The target is a tail fiber assembly protein from Enterobacteriaceae.

Target sequence: MPPGKQIGTLNGKPALIDIPQPTKKELIAIAEVKKSQLREKADGEISWRQDAVDADIATDEETSTLTQWKKYRVLLMRVDTSTAPDIEWPTPPAVQAR

Starting minibinder: SPEERAIEAAARRLARDLKDDREFLAAVVRVEKRGLPGEMGRVLRAAVRVLRENGDLDGIEDDD

Folding the sequences together gives this model.
């Protein structure tokens, strides 16, 4: 299979077609989508754990994980998408269970 | 569904962050038209819908 091509369908028949290569701005756009998705995940994980801390009912695990998600969110917000596709994404905390 | 709500929230954040950069919005629309798989594609499609509903794509989509 030549680079930049795949078997596809043209007029209902098998054919080789070109896969358009993304421009730099398109790669940045893709990175921004990922950043937004990851940000919303982090916000959700932080929100209820912060409530538990504020209500003085958080477990030690919840408090520790909250700190990890807050650090992750800060690192995530520092990601420079203009360097796409060469982006080092921070590693999210491993556990989502309570 | 919680998954649909999370996708919608991510899409609205993305739309809010991008609305002021016209060249970038053009790239966003081009990526949406080419398609992304999975949840990223769902977020992107929702974000373009939000931008369009808000009028932020006026003059960006090439038919204009």
């Amino acid at each position: 299979m030549p680079p930049g091509k795949q078997i596809g369908t043209l007029n209902g028949k098998p054919a080789l077609i070109d896969i358009p290569q993304p421009t730099k701005k398109e790669l940045i756009a893709i990175a921004e989508v990922k950043k937004s998705q990851l940000r919303e995940k982090a916000d959700g994980e932080i929100s209820w754990r912060q409530d538990a801390v504020d209500a003085d009912i958080a477990t030690d695990e919840e408090t520790s994980t909250l700190t990890q998600w807050k650090k992750y969110r800060v690192l995530l917000m520092r990601v420079d998408t203009s360097t796409a596709p060469d982006i080092e994404w921070p590693t999210p905390p491993a556990v989502q269970a309570r | 569904s919680p998954e649909e709500r999370a996708i919608e929230a991510a899409a609205r954040r993305l739309a809010r962050d991008l609305k002021d950069d016209r060249e970038f919005l053009a790239a966003v629309v081009r990526v949406e038209k080419r398609g992304l798989p999975g949840e990223m594609g769902r977020v992107l499609r929702a974000a373009v819908r939000v931008l369009r509903e808000n009028g932020d794509l006026d003059g960006i989509e090439d038919d204009d």

Every structure and binding outcome here is a computed prediction, not a laboratory measurement.

## Trial 1

Q: Up, down or flat: predicted binding after M40→V in the starting binder?

A: Down. M40, in the binder's third helix, rests against target V33 and K34. With valine, the model cannot place the binder reliably. The short, branched side chain probably lacks methionine's reach. The starting design remains the current lead.

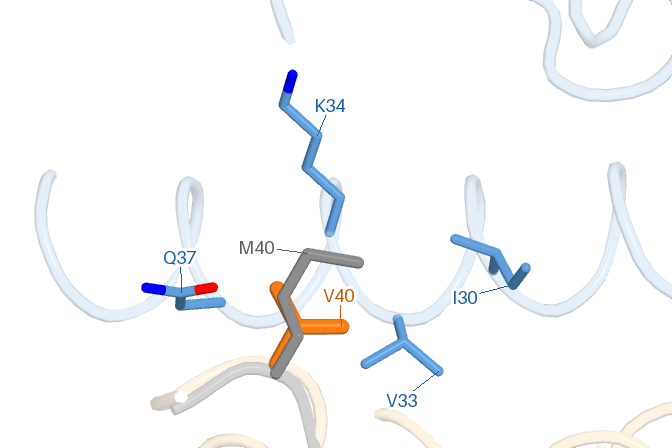
M40→V near target V33 and K34, with the old side chain gray, the new one orange and target residues blue. Dashes in these pictures mark polar contacts in a single prediction; a bond that most other predictions lack is treated as absent in the text.

## Trial 2

Q: What is the predicted binding consequence of F24→K?

A: Enhanced binding. In the binder's second helix, F24 lies against target I28, A29 and E32. Lysine trades that packing for a salt bridge to E32, whose negative charge may suit a flexible, positive neighbour better than an aromatic ring. This variant becomes the current lead.

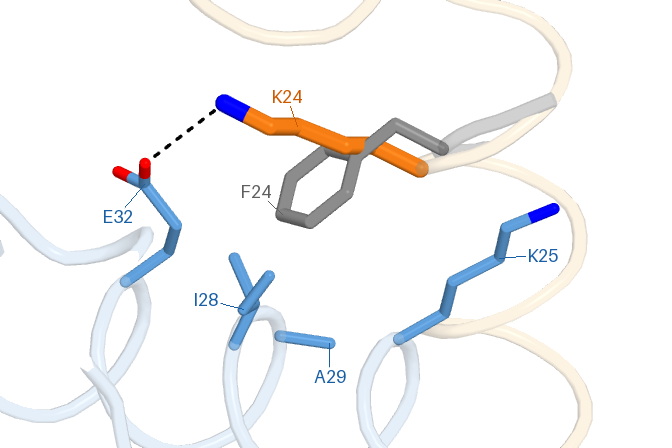
F24→K beside target I28, A29 and E32.

## Trial 3

Q: Is E23→K + R30→G expected to increase affinity?

A: No; a large decrease is expected. These helix 2 residues form salt bridges, binder E23 with target K25 and binder R30 with target E26. Neither replacement keeps a lasting contact. Lysine brings a like charge toward K25 and glycine can loosen a helix, so either could contribute. The current lead stays.

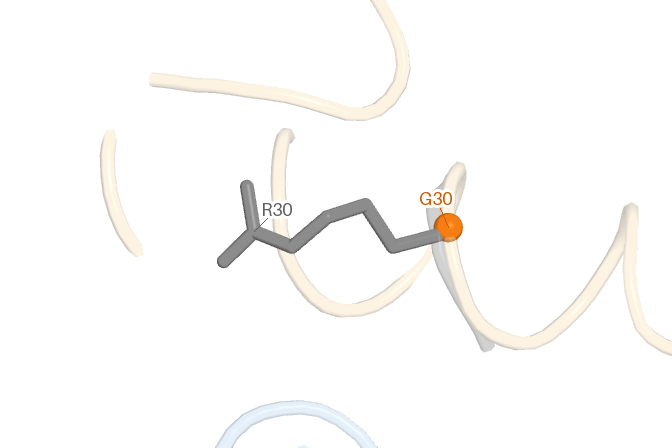
R30→G, with the earlier binder overlaid on the variant's pose.

## Trial 4

Q: Does modelled binding go up, go down or stay flat after L14→H?

A: Sharply down. L14, in binder helix 1, nestles against target E32, V33 and S36. Histidine leaves the complex without a dependable arrangement, perhaps because a rigid, polar ring fits poorly beside the nonpolar V33. The mutation is dropped.

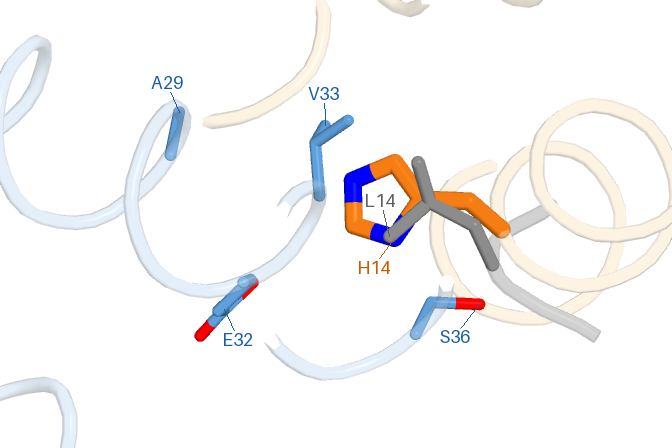
L14→H among target E32, V33 and S36.

## Trial 5

Q: How would you summarise the predicted effect of R13→N + L14→Q?

A: Greatly reduced binding. In helix 1, binder R13 pairs with target E40 and D43, while L14 covers target V33. The mutations remove a positive charge and make a hydrophobic contact polar, and no convincing complex emerges. Their separate costs are unknown, and neither is kept.

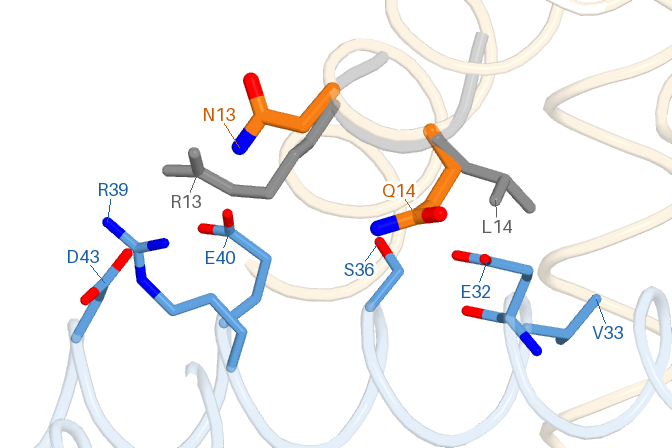
R13→N + L14→Q overlaid on the earlier pose, near target V33, E40 and D43.

## Trial 6

Q: Should R34→Q raise the computed affinity?

A: No; it falls steeply. R34, at the end of binder helix 2, donates a hydrogen bond to the backbone of target P20. The shorter, neutral glutamine finds no regular partner, and the binder docks differently. Arginine's reach may anchor this edge of the interface, and the current lead retains it.

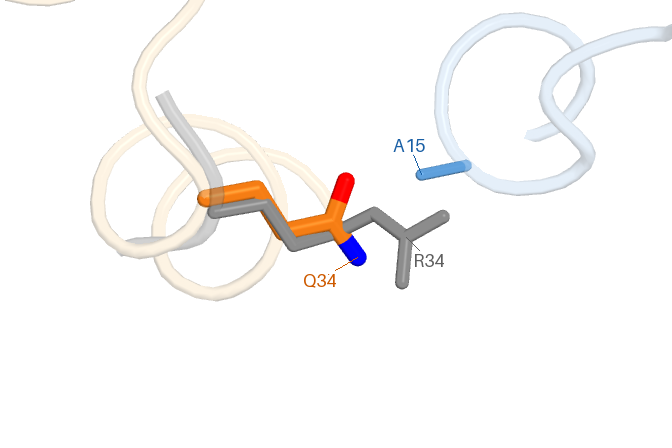
R34→Q near target A15, with the earlier binder overlaid on the variant's pose.

## Trial 7

Q: Up, down or flat: predicted binding after V28→L?

A: Up. V28, in binder helix 2, only grazes target A29. Leucine, one carbon larger, settles against it, and binder L18 also gains contact with target E32. The longer side chain plausibly fills spare room over the small alanine. L28 joins K24 in the current lead.

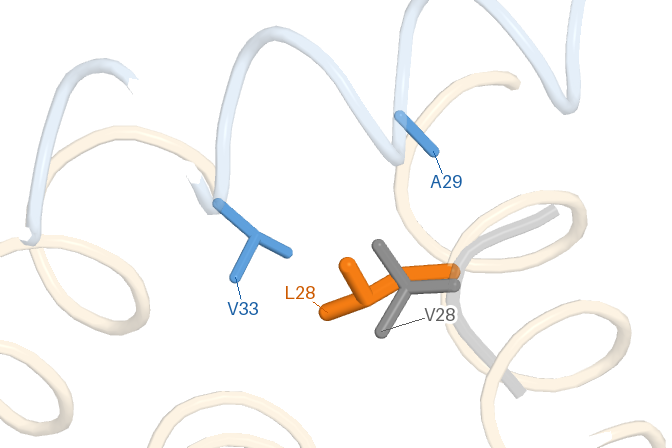
V28→L beside target A29 and V33.

## Trial 8

Q: What does R13→D + R30→K do to modelled binding?

A: It greatly reduces it. Binder position 13 loses its salt bridge to target D43, position 30 loses its bridge to target E26, and the binder shifts. Aspartate is probably repelled by target E40 and D43, whereas lysine at least preserves its site's charge, but the effects cannot be separated. Both mutations are discarded.

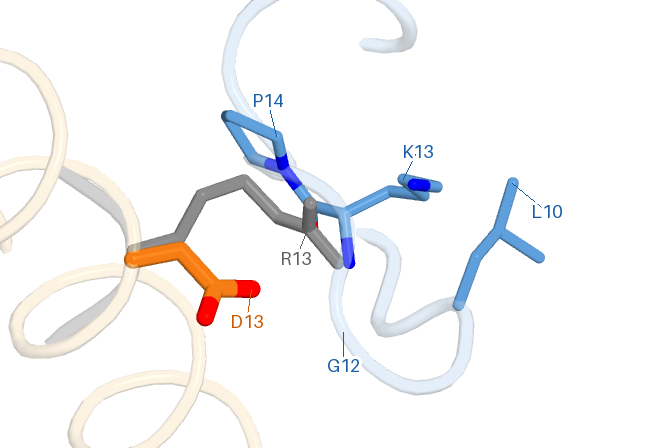
R13→D near target L10, K13 and P14, with the earlier binder overlaid on the variant's pose.

## Trial 9

Q: Is G35→P expected to strengthen binding?

A: No; much weaker binding is expected. Position 35 lies in the loop after binder helix 2, and neither residue holds on to the target, so direct contacts do not explain the result. The binder adopts another pose, possibly because proline restricts a turn that glycine allows. Glycine stays.

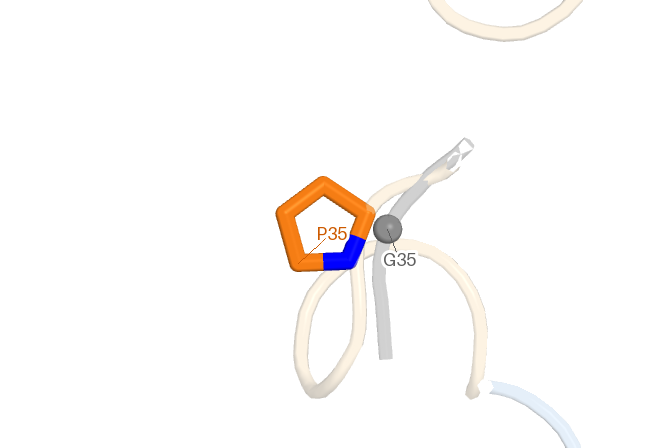
G35→P, with the earlier binder overlaid on the variant's pose.

## Trial 10

Q: Up, down or flat: computed binding after L14→A + K24→M?

A: Up. Binder A14 still touches target V33, though no longer E32 or S36. Binder M24 gives up the salt bridge to lie along target I28, A29 and E32. Nearby, binder A10 loses its backbone hydrogen bond to target S36 and meets Q37, while binder R13 gains packing against target S36 and E40.

Alanine may let helix 1 resettle while methionine supplies flexible, nonpolar packing, but neither can be credited alone. Both enter the current lead.

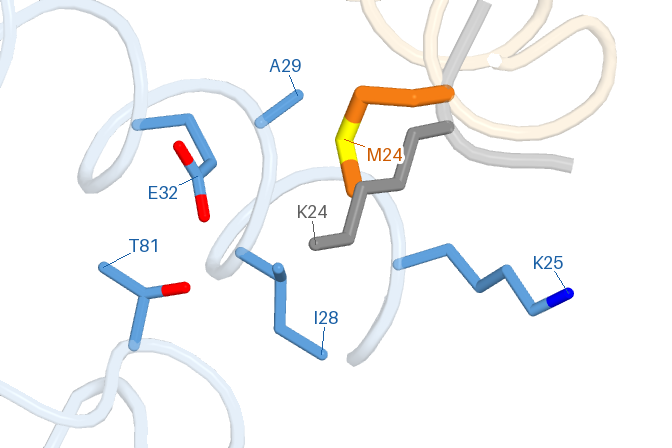
K24→M beside target I28, A29 and E32.

## Trial 11

Q: What is the predicted consequence of A10→S + L44→V?

A: Essentially unaltered binding. Binder position 10, in helix 1, still meets target Q37, and position 44, in helix 3, still meets target V33. These modest changes appear to preserve the fit. With no clear gain, the current lead is unchanged.

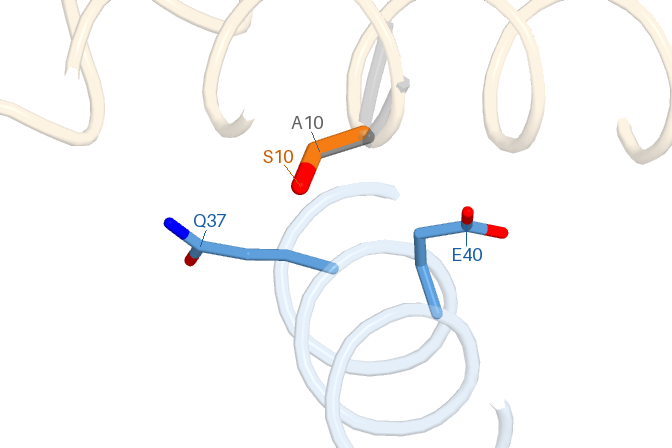
A10→S near target Q37 and E40.

## Trial 12

Q: Is E39→D + L44→A expected to increase affinity?

A: No; a decrease is expected. In helix 3, binder E39 hydrogen-bonds to target Q37 and L44 leans on target V33. Both shorter replacements merely brush those partners, and binder A14 also loses V33. Lost reach at either site could account for the decline. Neither mutation is carried forward.

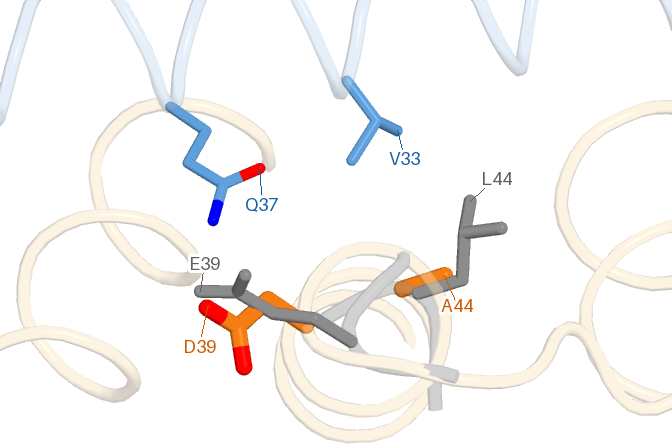
E39→D + L44→A near target Q37 and V33.

## Trial 13

Q: Does predicted binding rise, fall or hold after E23→W + M40→S?

A: It falls a long way. Binder W23 replaces the salt bridge to target K25 with packing and a backbone hydrogen bond. Binder S40 abandons target V33 and K34 and scarcely reaches Q37. As with M40→V, a short residue at 40 seems costly, although tryptophan may share the blame. The current lead stands.

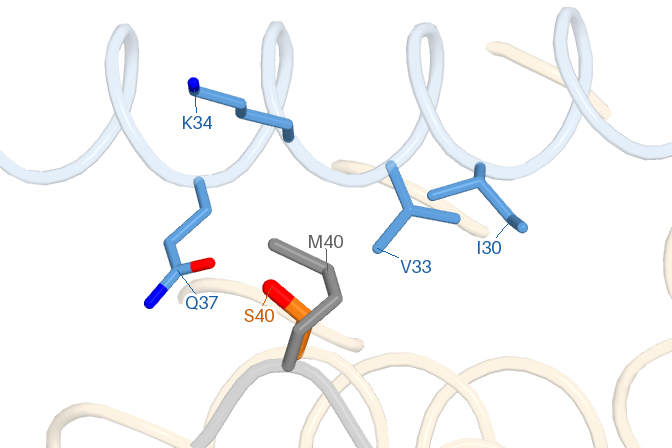
M40→S near target V33, K34 and Q37.

## Trial 14

Q: How would you summarise the modelled effect of V31→H?

A: Greatly reduced binding. V31, in binder helix 2, sits against target E26 and I30. Histidine touches target P22 and hydrogen-bonds to E26, but both it and binder L36 lose I30. The new polar contact apparently cannot repay the lost hydrophobic cover, and valine is retained.

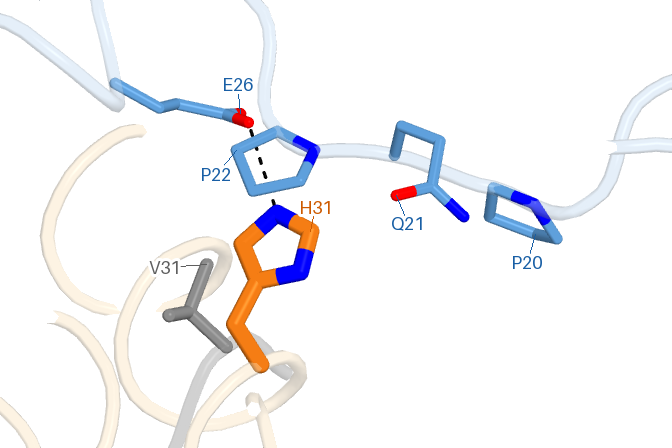
V31→H near target P22 and E26, with the earlier binder overlaid on the variant's pose.

## Trial 15

Q: Is R30→L expected to increase affinity?

A: No; little change is expected. Leucine loses the salt bridge to target E26 but still presses against that residue, while binder M40 and V43 slip off target V33. Packing at position 30 may therefore matter more than charge, a caution against blaming this lost bridge for trials 3 and 8. The current lead keeps R30.

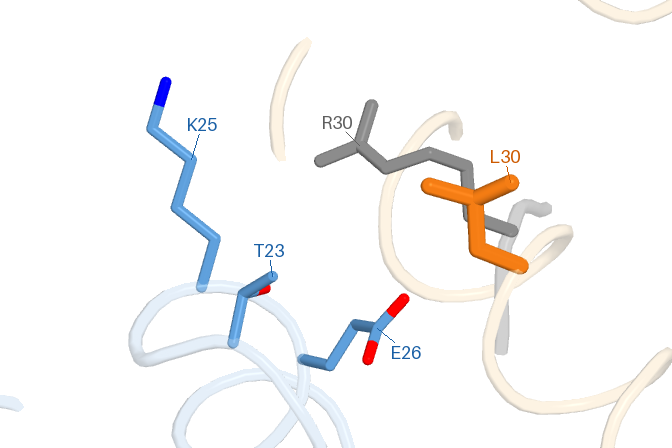
R30→L beside target T23, K25 and E26.

## Trial 16

Q: Up, down or flat: predicted binding after L28→W + R34→W?

A: Far down. Binder W28 presses on target A29 and V33, which L28 only skims in the current lead. Binder W34 lies against target P22, E26 and I30, but forfeits arginine's salt bridge to E26 and hydrogen bonds to the target backbone at P20 and Q21. Lost polar anchoring, crowding or both may outweigh the added packing. The pair is dropped.

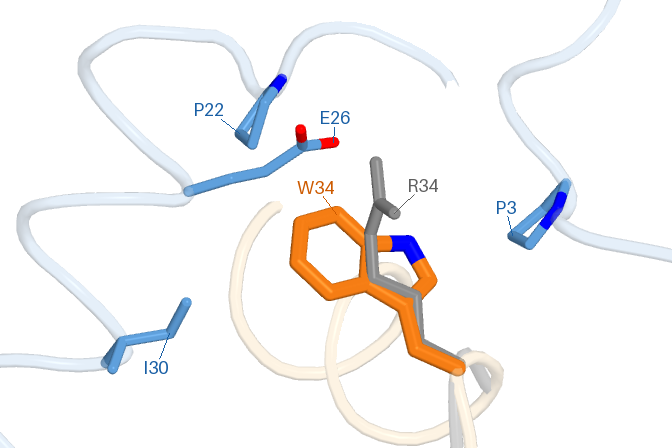
R34→W near target P22, E26 and I30, with the earlier binder overlaid on the variant's pose.

## Trial 17

Q: What does D17→L + V43→F mean for computed binding?

A: A large reduction. D17, in binder helix 1, hydrogen-bonds to target S36 and pairs with target R39, while V43, in helix 3, touches target V33. The variant's placement is uncertain. Leucine cannot supply those polar bonds and phenylalanine may be too bulky, so either could be responsible. Neither is kept.

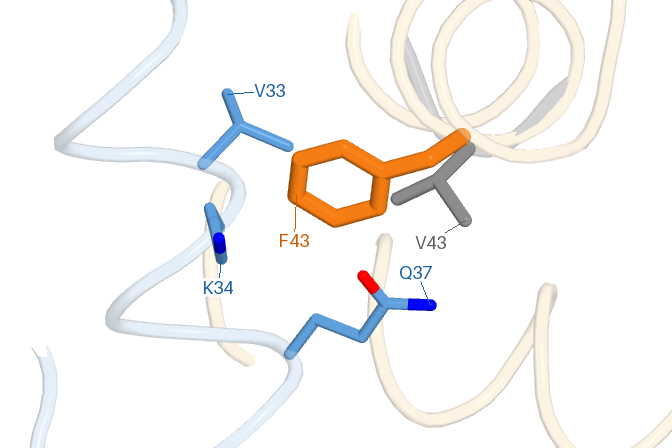
V43→F overlaid on the earlier pose, near target V33, K34 and Q37.

## Trial 18

Q: Should D17→Y raise the predicted affinity?

A: No; it drops sharply. The bonds to target S36 and R39 disappear, and the binder sits differently, with its tyrosine against target P22, L27 and I30. The original site seems to prefer a small, negative side chain, so D17 remains.

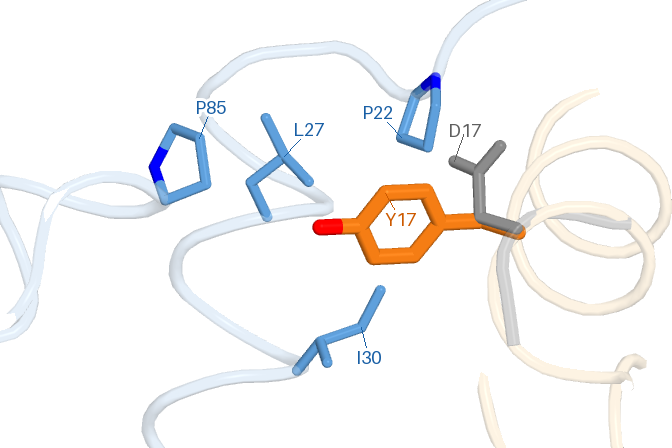
D17→Y near target P22, L27 and I30, with the earlier binder overlaid on the variant's pose.

## Trial 19

Q: Up, down or flat: modelled binding after A10→R?

A: Steeply down. Arginine touches target Q37 as alanine does, but other contacts break: binder A9 with target E40, binder D17 with target R39, and binder E39's hydrogen bond to target Q37. Since serine is tolerated here in trial 11, excess bulk is a likely cause. Alanine stays.

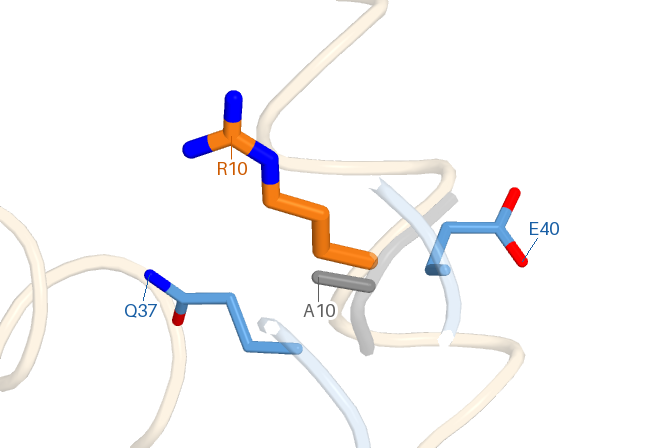
A10→R beside target Q37 and E40.

## What the target favors

The best design is the lead from trial 10. It carries L14→A + F24→M + V28→L relative to the start and is predicted to bind far better.

Final sequence: SPEERAIEAAARRAARDLKDDREMLAALVRVEKRGLPGEMGRVLRAAVRVLRENGDLDGIEDDD

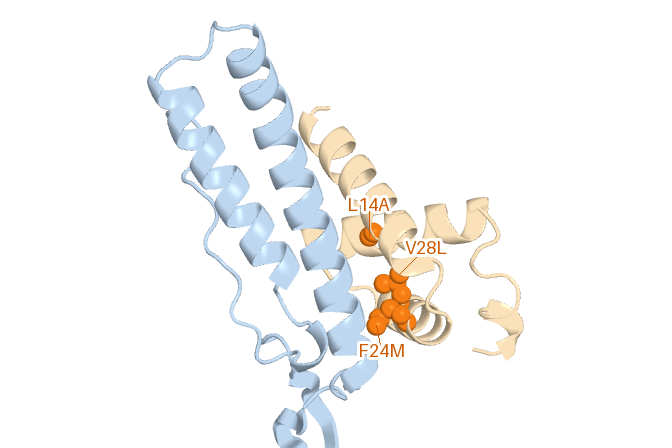
The final complex, with the target pale blue, the binder pale orange and side chains that differ from the start as orange spheres.

The predictions favor a nonpolar centre over target I28, A29, I30 and V33. On the binder, that means flexible methionine at 24, leucine at 28, valine at 31 and methionine's reach at 40, supported by A14, L36, V43 and L44. Lysine also serves at 24, by pairing with target E32.

Around this centre they favor well-matched polar partners: binder R34 for target E26 and the backbone of P20 and Q21, binder D17 for target S36 and R39, and probably binder R13 for target E40 and D43. Binder E23 and E39 add polar contacts whose individual value is untested, while position 30 accepts either arginine or leucine.

The predictions disfavor histidine at binder positions 14 and 31, short side chains at 40, a bulky residue at 10, proline in place of G35, and exchanging the polar anchors at 17 and 34 for aromatic packing.